User: Which surface does this nanobody cover on its target, a bacterial ABM domain-containing protein?

Target: MFGRVGIIKHTGDTDEILKILRSKEDLFQSADGLISVTYIKISDSEFLGLSQWETKQDMENAASLVQEIMSNFMDKIAEPPMFKEGEIGYQFKK

Starting nanobody: QVQLQESGGGSVQAGGSLRLSCVASGSDIRGYLMDWYRQAPGKQRELVAGISSDGRIKYGDFVKGRFTISRDNAKNTVYLQMDSLKPEDTAVYYCAALGTRGSEIIGLYWGHGTQVTVSS

Co-folded model of the target and the binder:
């Protein structure tokens, strides 16, 4: 399993952006190998995205998903997001 | 580092046509999402059209088939063909680029804009 995390800083409103992202469930459903996506509101101007994939290749094949998601708030991005990615070393669900 | 230069704006009568170009320099746009946005005075910037690195296209609802986005990766250029122009299309049109390398975002860039004026 493979994960990606990114922090998005913006000049808009985080609640409005998250509302847009929630409306994209069909896009997430169509992404082969996507296990989960999580968004965390950090502040009114900042949020975190975390995705989990069956394989690194599945995540890399989803470049168009990343572009489609970002196209919904590109005009509000304050600075280029930085993403980190790696193998998922441990996950616990109670 | 990518620089975007828009061109092709100008004044035109309602019902007329314009073709906007956005030439990128500093990097190959093959892996980039390329968008056109517009902003009229006193209004928020809005998406006009976008074309992803794999060729997927989307348009703002107001376009209603009047505009066509295309890209020419060999010329490092994206185009917006605007037909059946209306006075409400009057705005500054901006080119924007979102760069990806695989799944990584490597940059987000904006052009300086080109004015489009449609008179009735």
């Amino acid at each position: 399993m493979f994960g990606r995390v990114g922090i998005i800083k913006h000049t808009g409103d985080t609640d409005e952006i998250l509302k847009i992202l929630r409306s994209k469930e069909d896009l997430f459903q169509s992404a082969d190998g996507l296990i989960s996506v999580t968004y965390i509101k950090i502040s009114d101007s900042e949020f975190l995205g975390l995705s989990q994939w069956e394989t690194k290749q599945d995540m890399e094949n989803a470049a168009s998903l990343v572009q489609e998601i970002m196209s919904n708030f590109m005009d509000k991005i304050a600075e280029p997001p930085m993403f980190k990615e790696g193998e998922i070393g441990y996950q616990f669900k109670k | 580092q990518v620089q975007l230069q828009e061109s092709g704006g100008g004044s035109v009568q309602a019902g007329g046509s314009l073709r906007l170009s956005c030439v990128a320099s500093g990097s190959d746009i093959r892996g980039y999402l390329m968008d056109w946005y517009r902003q009229a005075p006193g209004k928020q910037r809005e998406l006009v059209a976008g074309i992803s690195s794999d060729g997927r296209i989307k348009y703002g609802d107001f376009v209603k088939g009047r505009f066509t986005i295309s890209r020419d990766n060999a010329k490092n250029t994206v185009y917006l063909q605007m037909d059946s122009l209306k006075p409400e299309d009057t705005a500054v049109y901006y080119c924007a680029a979102l760069g990806t390398r695989g799944s990584e975002i490597i940059g987000l860039y904006w052009g300086h804009g080109t004015q489009v004026t449609v008179s009735s």

Reply: It covers a largely helical stretch of the target from M59 to D75, plus nearby strand residues such as R4 and F83. Both chains are numbered sequentially, without an antibody scheme. All structures and outcomes here are computed, and none is measured. Replacements are made in the binder, always on the best design so far, called the template.

User: What does L33V+S53T+R56K+G107R do?

Reply: L33 rests on target Q67 and S71, S53 hydrogen-bonds to Q67, and the other two are peripheral. The design is computed to be strongly unfavorable. It has no reliable placement on the target, so contacts cannot identify the cause.

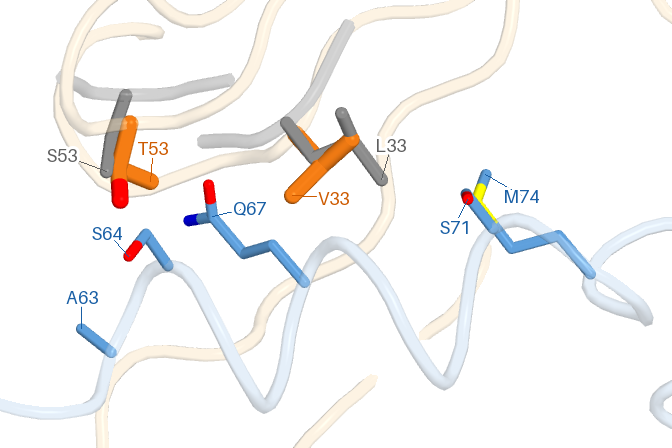
L33V+S53T overlaid on the template near target Q67 and S71, with old side chains gray, new ones orange and target residues blue. The close-ups each come from a single predicted structure, whose polar contacts are dashed; a bond that most other predictions lack is treated as absent in the text.

User: And S53T+S103Y?

Reply: Both serines form hydrogen bonds, S53 to target Q67 and S103 to target R4. Predicted affinity falls, and the binding geometry becomes uncertain. Either site may lack room for a larger residue.

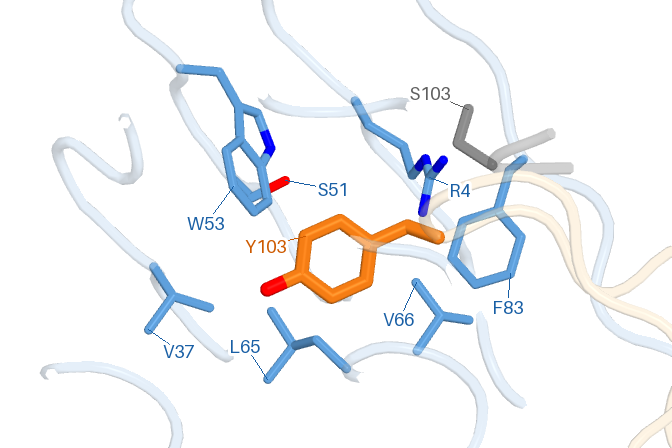
S103Y overlaid on the template, with target R4, V66 and F83.

User: What about G31S+D54K+A97K+L108D?

Reply: G31's backbone bonds to target Q67 and D54 to S64, while A97 grazes M74 and L108 covers M74 and I77. The modelled interface deteriorates sharply, leaving no dependable arrangement. Charges beside that hydrophobic patch may contribute.

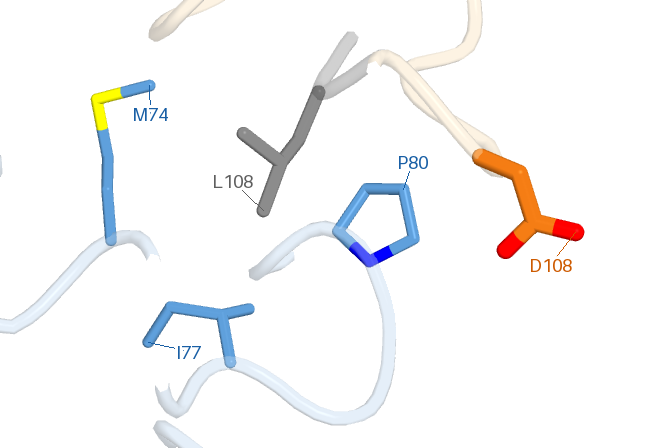
L108D superimposed on the template beside target M74 and I77.

User: How does S53R+L108V fare?

Reply: S53 bonds to target Q67, and L108 lies against M74 and I77. The pair is predicted to be deleterious, with docking unresolved. Arginine may crowd its site, or valine may fall short of the patch.

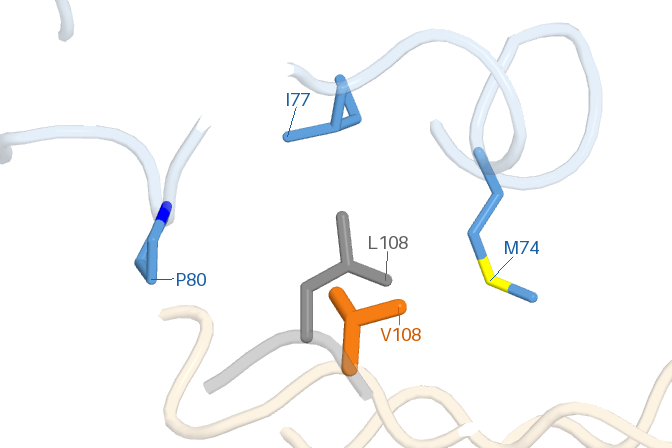
L108V with target M74, I77 and P80.

User: And L33N+I105F?

Reply: L33 leans on target Q67 and S71, and I105 nestles among V66, M70, P81 and F83. Predicted affinity falls steeply, and no trustworthy complex emerges. Lost leucine packing or an oversized ring could be responsible.

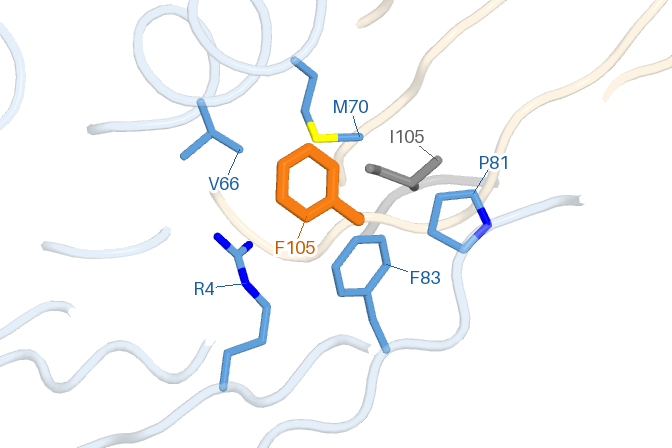
I105F among target V66, M70, P81 and F83.

User: What of L33H+A96V+I105F+L108R?

Reply: A96 only brushes target M74, but the others pack against Q67, M70 and I77, respectively. This is predicted to impair binding severely. The new contacts are uncertain, though disturbing three aliphatic side chains together is plausibly costly.

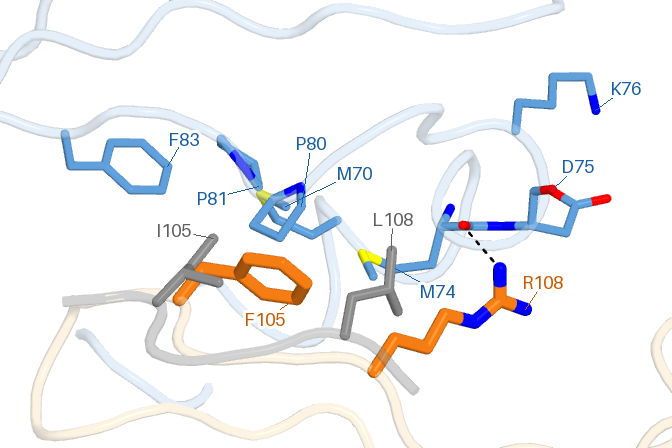
I105F+L108R near target M70, M74 and F83.

User: What happens with D35G+R56E?

Reply: D35 touches target M74, and R56 skims S64. The design is predicted to be neutral, so the template stays. Neither new residue keeps a steady contact, suggesting that the originals contribute little in this template.

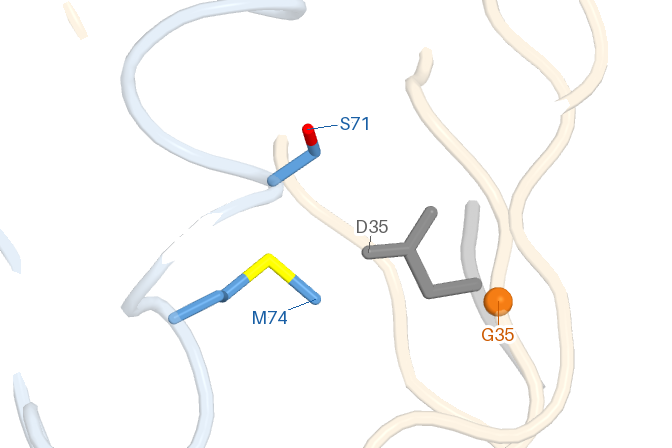
D35G beside target S71 and M74.

User: And K58N+G102K?

Reply: K58 bonds to target S71 but sits near the positive K24, while G102 hardly reaches A63. The modelled interface improves, and this becomes the template. N58 just brushes target N72, and K102 lies against E60, its backbone bonding to R4. Binder D35 and Y37 gain hydrogen bonds to target S71 and the M74 backbone. Reduced repulsion or the new lysine contacts could explain the gain.

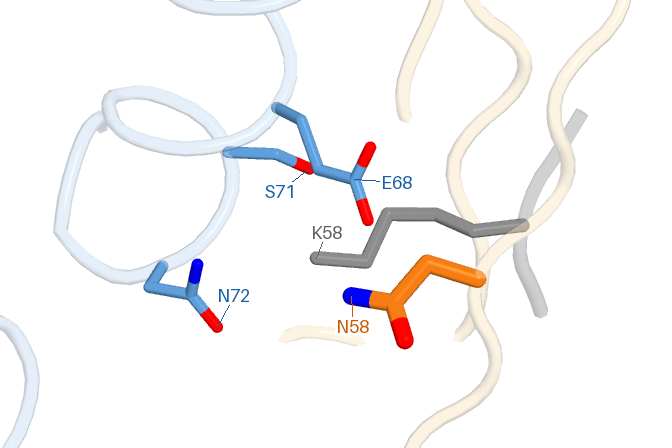
K58N with target E68, S71 and N72.

User: What about L33V+K102G+G107S+L108F?

Reply: L33 meets target Q67 and S71, K102 meets R4 and E60, and L108 meets M74 and I77; G107 has no stable partner. The combination is computed to be unfavorable. The binder shifts: V33 loses target S71, G102 bonds to Q67 instead, and F108 extends to E79 and P80. Binder G31 loses its bond to Q67, perhaps part of the cost.

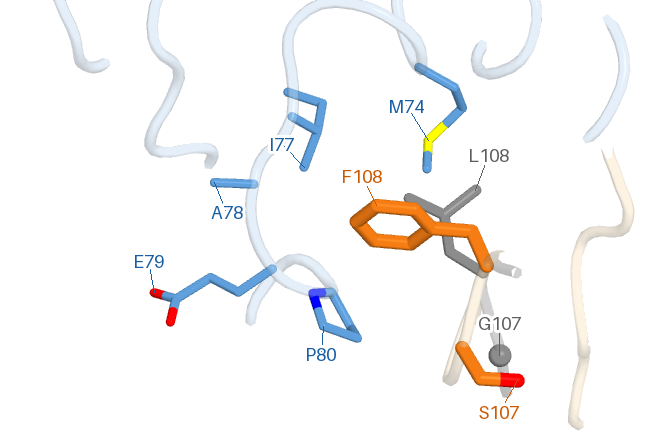
L108F+G107S near target M74, I77, E79 and P80.

User: How about R56V+S103Y?

Reply: R56 now forms a salt bridge with target E68, and S103 bonds to R4 and the M59 backbone. Predicted affinity drops greatly, without a credible bound structure. Tyrosine probably overfills the serine's niche, though the lost bridge may matter too.

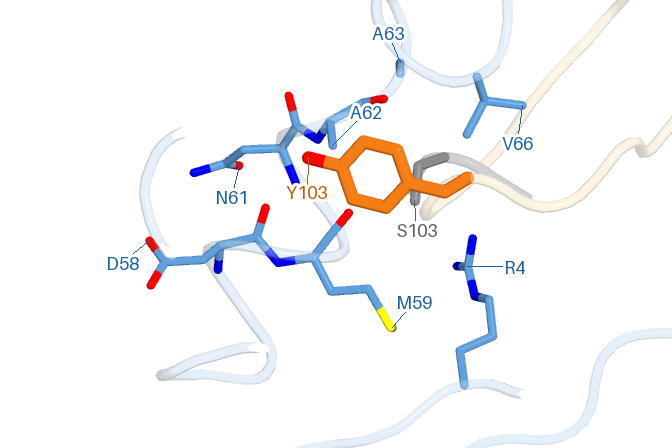
S103Y laid over the template near target R4, M59 and A62.

User: And D35S alone?

Reply: D35 hydrogen-bonds to target S71. The modelled interface deteriorates. S35 merely grazes target M74, and binder Y37 and K102 lose their bonds to M74 and R4. In this template, aspartate may support a wider polar network.

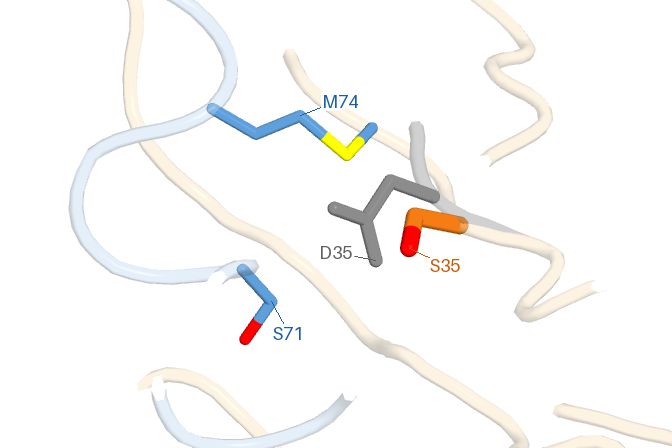
D35S next to target S71 and M74.

User: What does E104R do?

Reply: E104 rests on target F83, close to the similarly charged E85. The replacement is predicted to be beneficial and joins the template. R104 keeps the F83 contact and forms a salt bridge with E85, apparently turning repulsion into attraction.

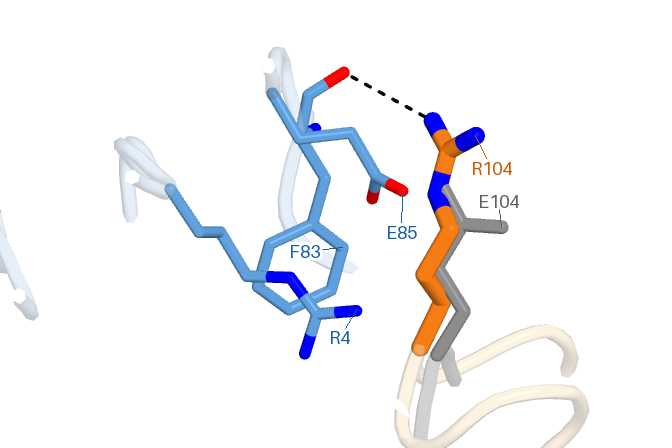
E104R with target R4, F83 and E85.

User: And G31Y+R56N+K102F+S103W?

Reply: G31 bonds to target Q67, R56 pairs with E68, and K102 and S103 both engage R4 and E60. This is computed to be highly unfavorable, and the binder's position is unclear. Three new aromatic rings may be too bulky for these close polar contacts.

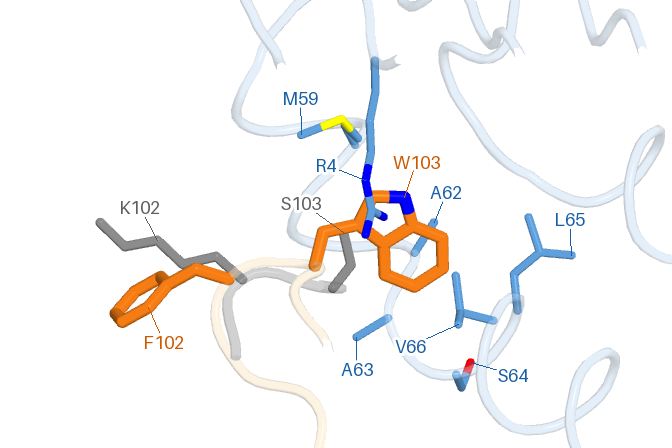
S103W+K102F near target R4, M59 and A63.

User: What about I105V?

Reply: I105 contacts target V66, M70, P80, P81 and F83. Predicted affinity is essentially unchanged, and the template keeps isoleucine. Valine still reaches M70, P81 and F83, which seems sufficient.

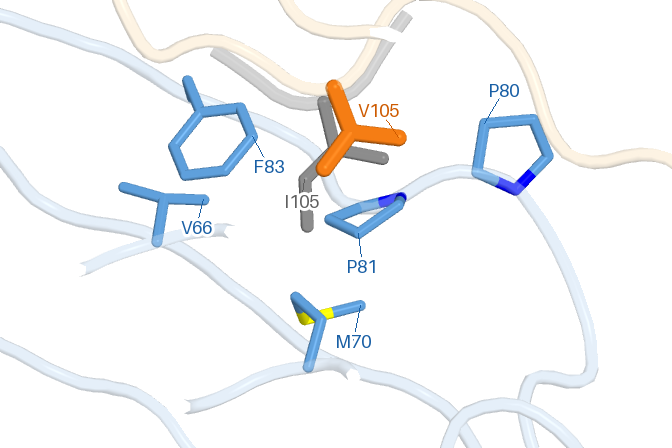
I105V among target V66, M70, P81 and F83.

User: And S103K?

Reply: S103 bonds to target R4 and M59, tucked against E60 and A62. Lysine is predicted to impair binding greatly, and no convincing placement results. A long cation probably fits poorly in this tight spot beside R4.

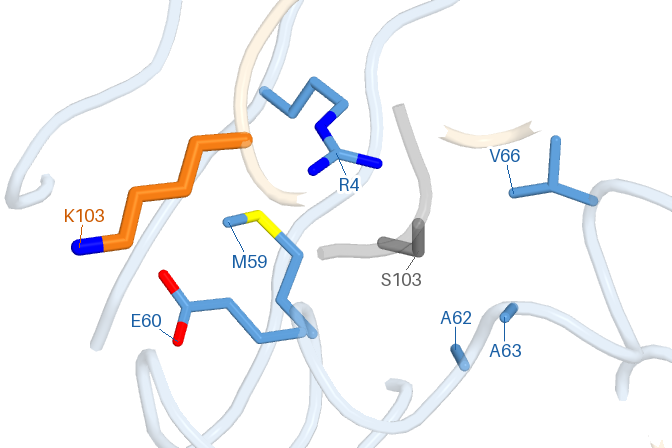
S103K overlaid on the template by target R4, M59 and E60.

User: How does D35A+S52L+R56H+N58K fare?

Reply: D35 bonds to target S71 and R56 pairs with E68, whereas S52 only skims S64 and Q67, and N58 skims E68. Predicted affinity rises substantially, making this the template. L52 packs against target S64 and Q67, and K58 bridges to E68 and bonds to S71, despite nearby K24. A35 and H56 make little contact. Added packing and the new bridge may outweigh the losses, but no replacement is isolated. Lysine's return also suggests that position 58 depends on its surroundings.

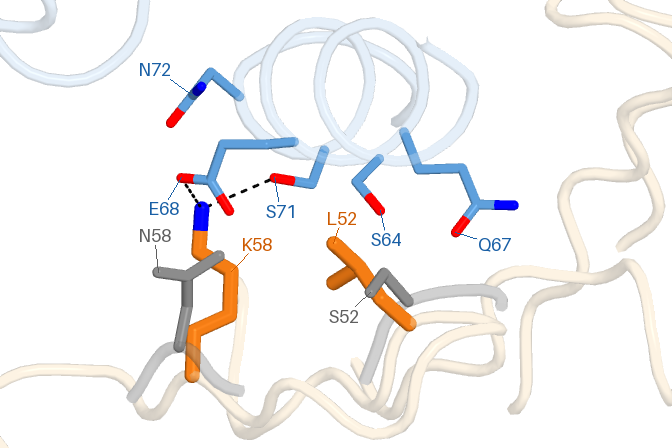
N58K+S52L with target S64, Q67, E68 and S71.

User: What about L108F alone?

Reply: L108 covers target M74 and I77. The modelled interface deteriorates markedly. The ring leaves M74, keeps I77 and reaches M70, E79, P80 and P81. Binder L33 also loses target M74, and R104 loses E60, so the extra bulk may unseat other contacts.

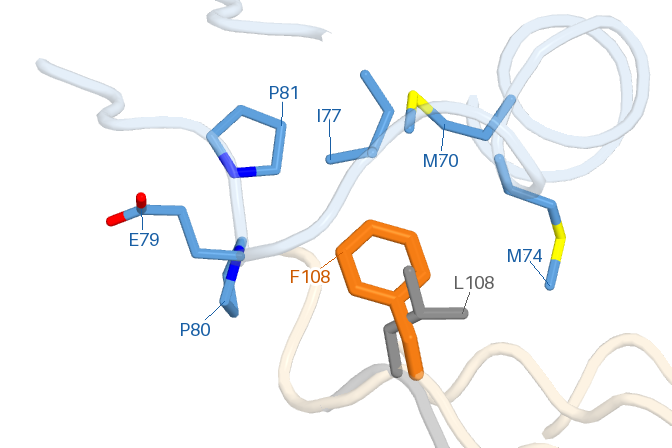
L108F amid target M70, M74, I77 and P80.

User: And L52S+H56R+K102G+R104E?

Reply: L52 lies on target S64 and Q67, H56 brushes E68, K102 touches E60, and R104 bridges to E60 and E85. These reversions are predicted to be strongly deleterious. R56 takes over the E68 bridge from binder K58, while the other three make only glancing contact. Lost packing and charge pairing probably share the blame.

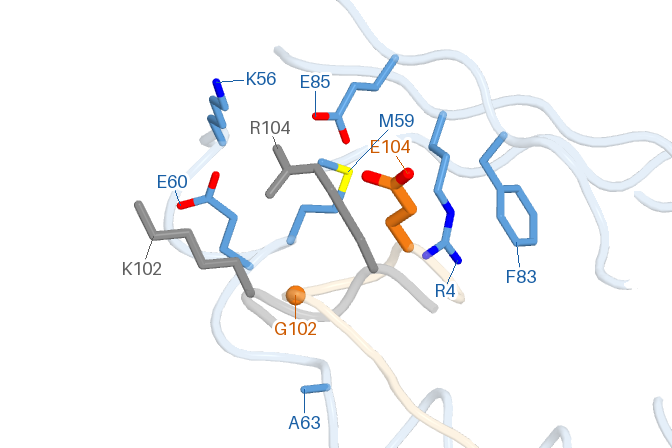
R104E+K102G near target R4, E60 and E85.

User: Which design is best overall?

Reply: The one carrying D35A+S52L+R56H+G102K+E104R relative to the start. Its predicted binding is far better, and its interface is modelled with confidence.

Final sequence: QVQLQESGGGSVQAGGSLRLSCVASGSDIRGYLMAWYRQAPGKQRELVAGILSDGHIKYGDFVKGRFTISRDNAKNTVYLQMDSLKPEDTAVYYCAALGTRKSRIIGLYWGHGTQVTVSS

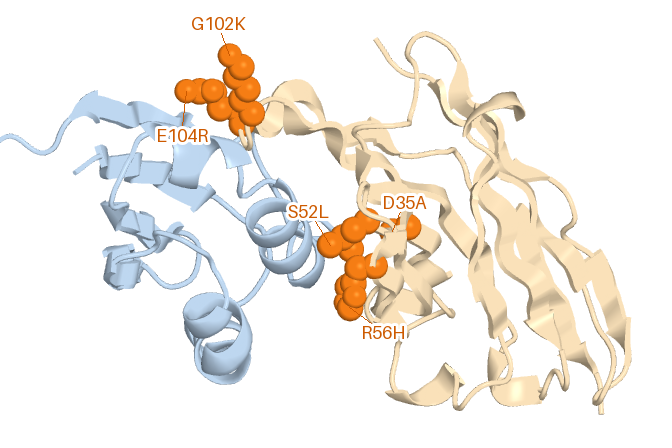
The final complex, with the target pale blue, the binder pale orange and side chains that differ from the start as orange spheres.

User: What does this target want from a binder?

Reply: The predictions favor aliphatic side chains on the target's hydrophobic patch of M70, M74, I77 and F83: isoleucine or valine at binder 105 and leucine at 108, alongside the unvaried L98. Target Q67 is a hub, hydrogen-bonded by binder G31, S53 and T100 and flanked by L33 and L52.

They also favor a small serine at binder 103, beside target R4, and positive residues facing the target's glutamates: R104 toward E85 and E60, K102 toward E60, and K58 toward E68. Of those three, only R104's benefit is isolated.

They disfavor lysine at 103, phenylalanine at 108 and glutamate at 104. Aromatics at 103 or 105 and replacements at 33 or 53 also look risky, although that evidence comes only from combinations.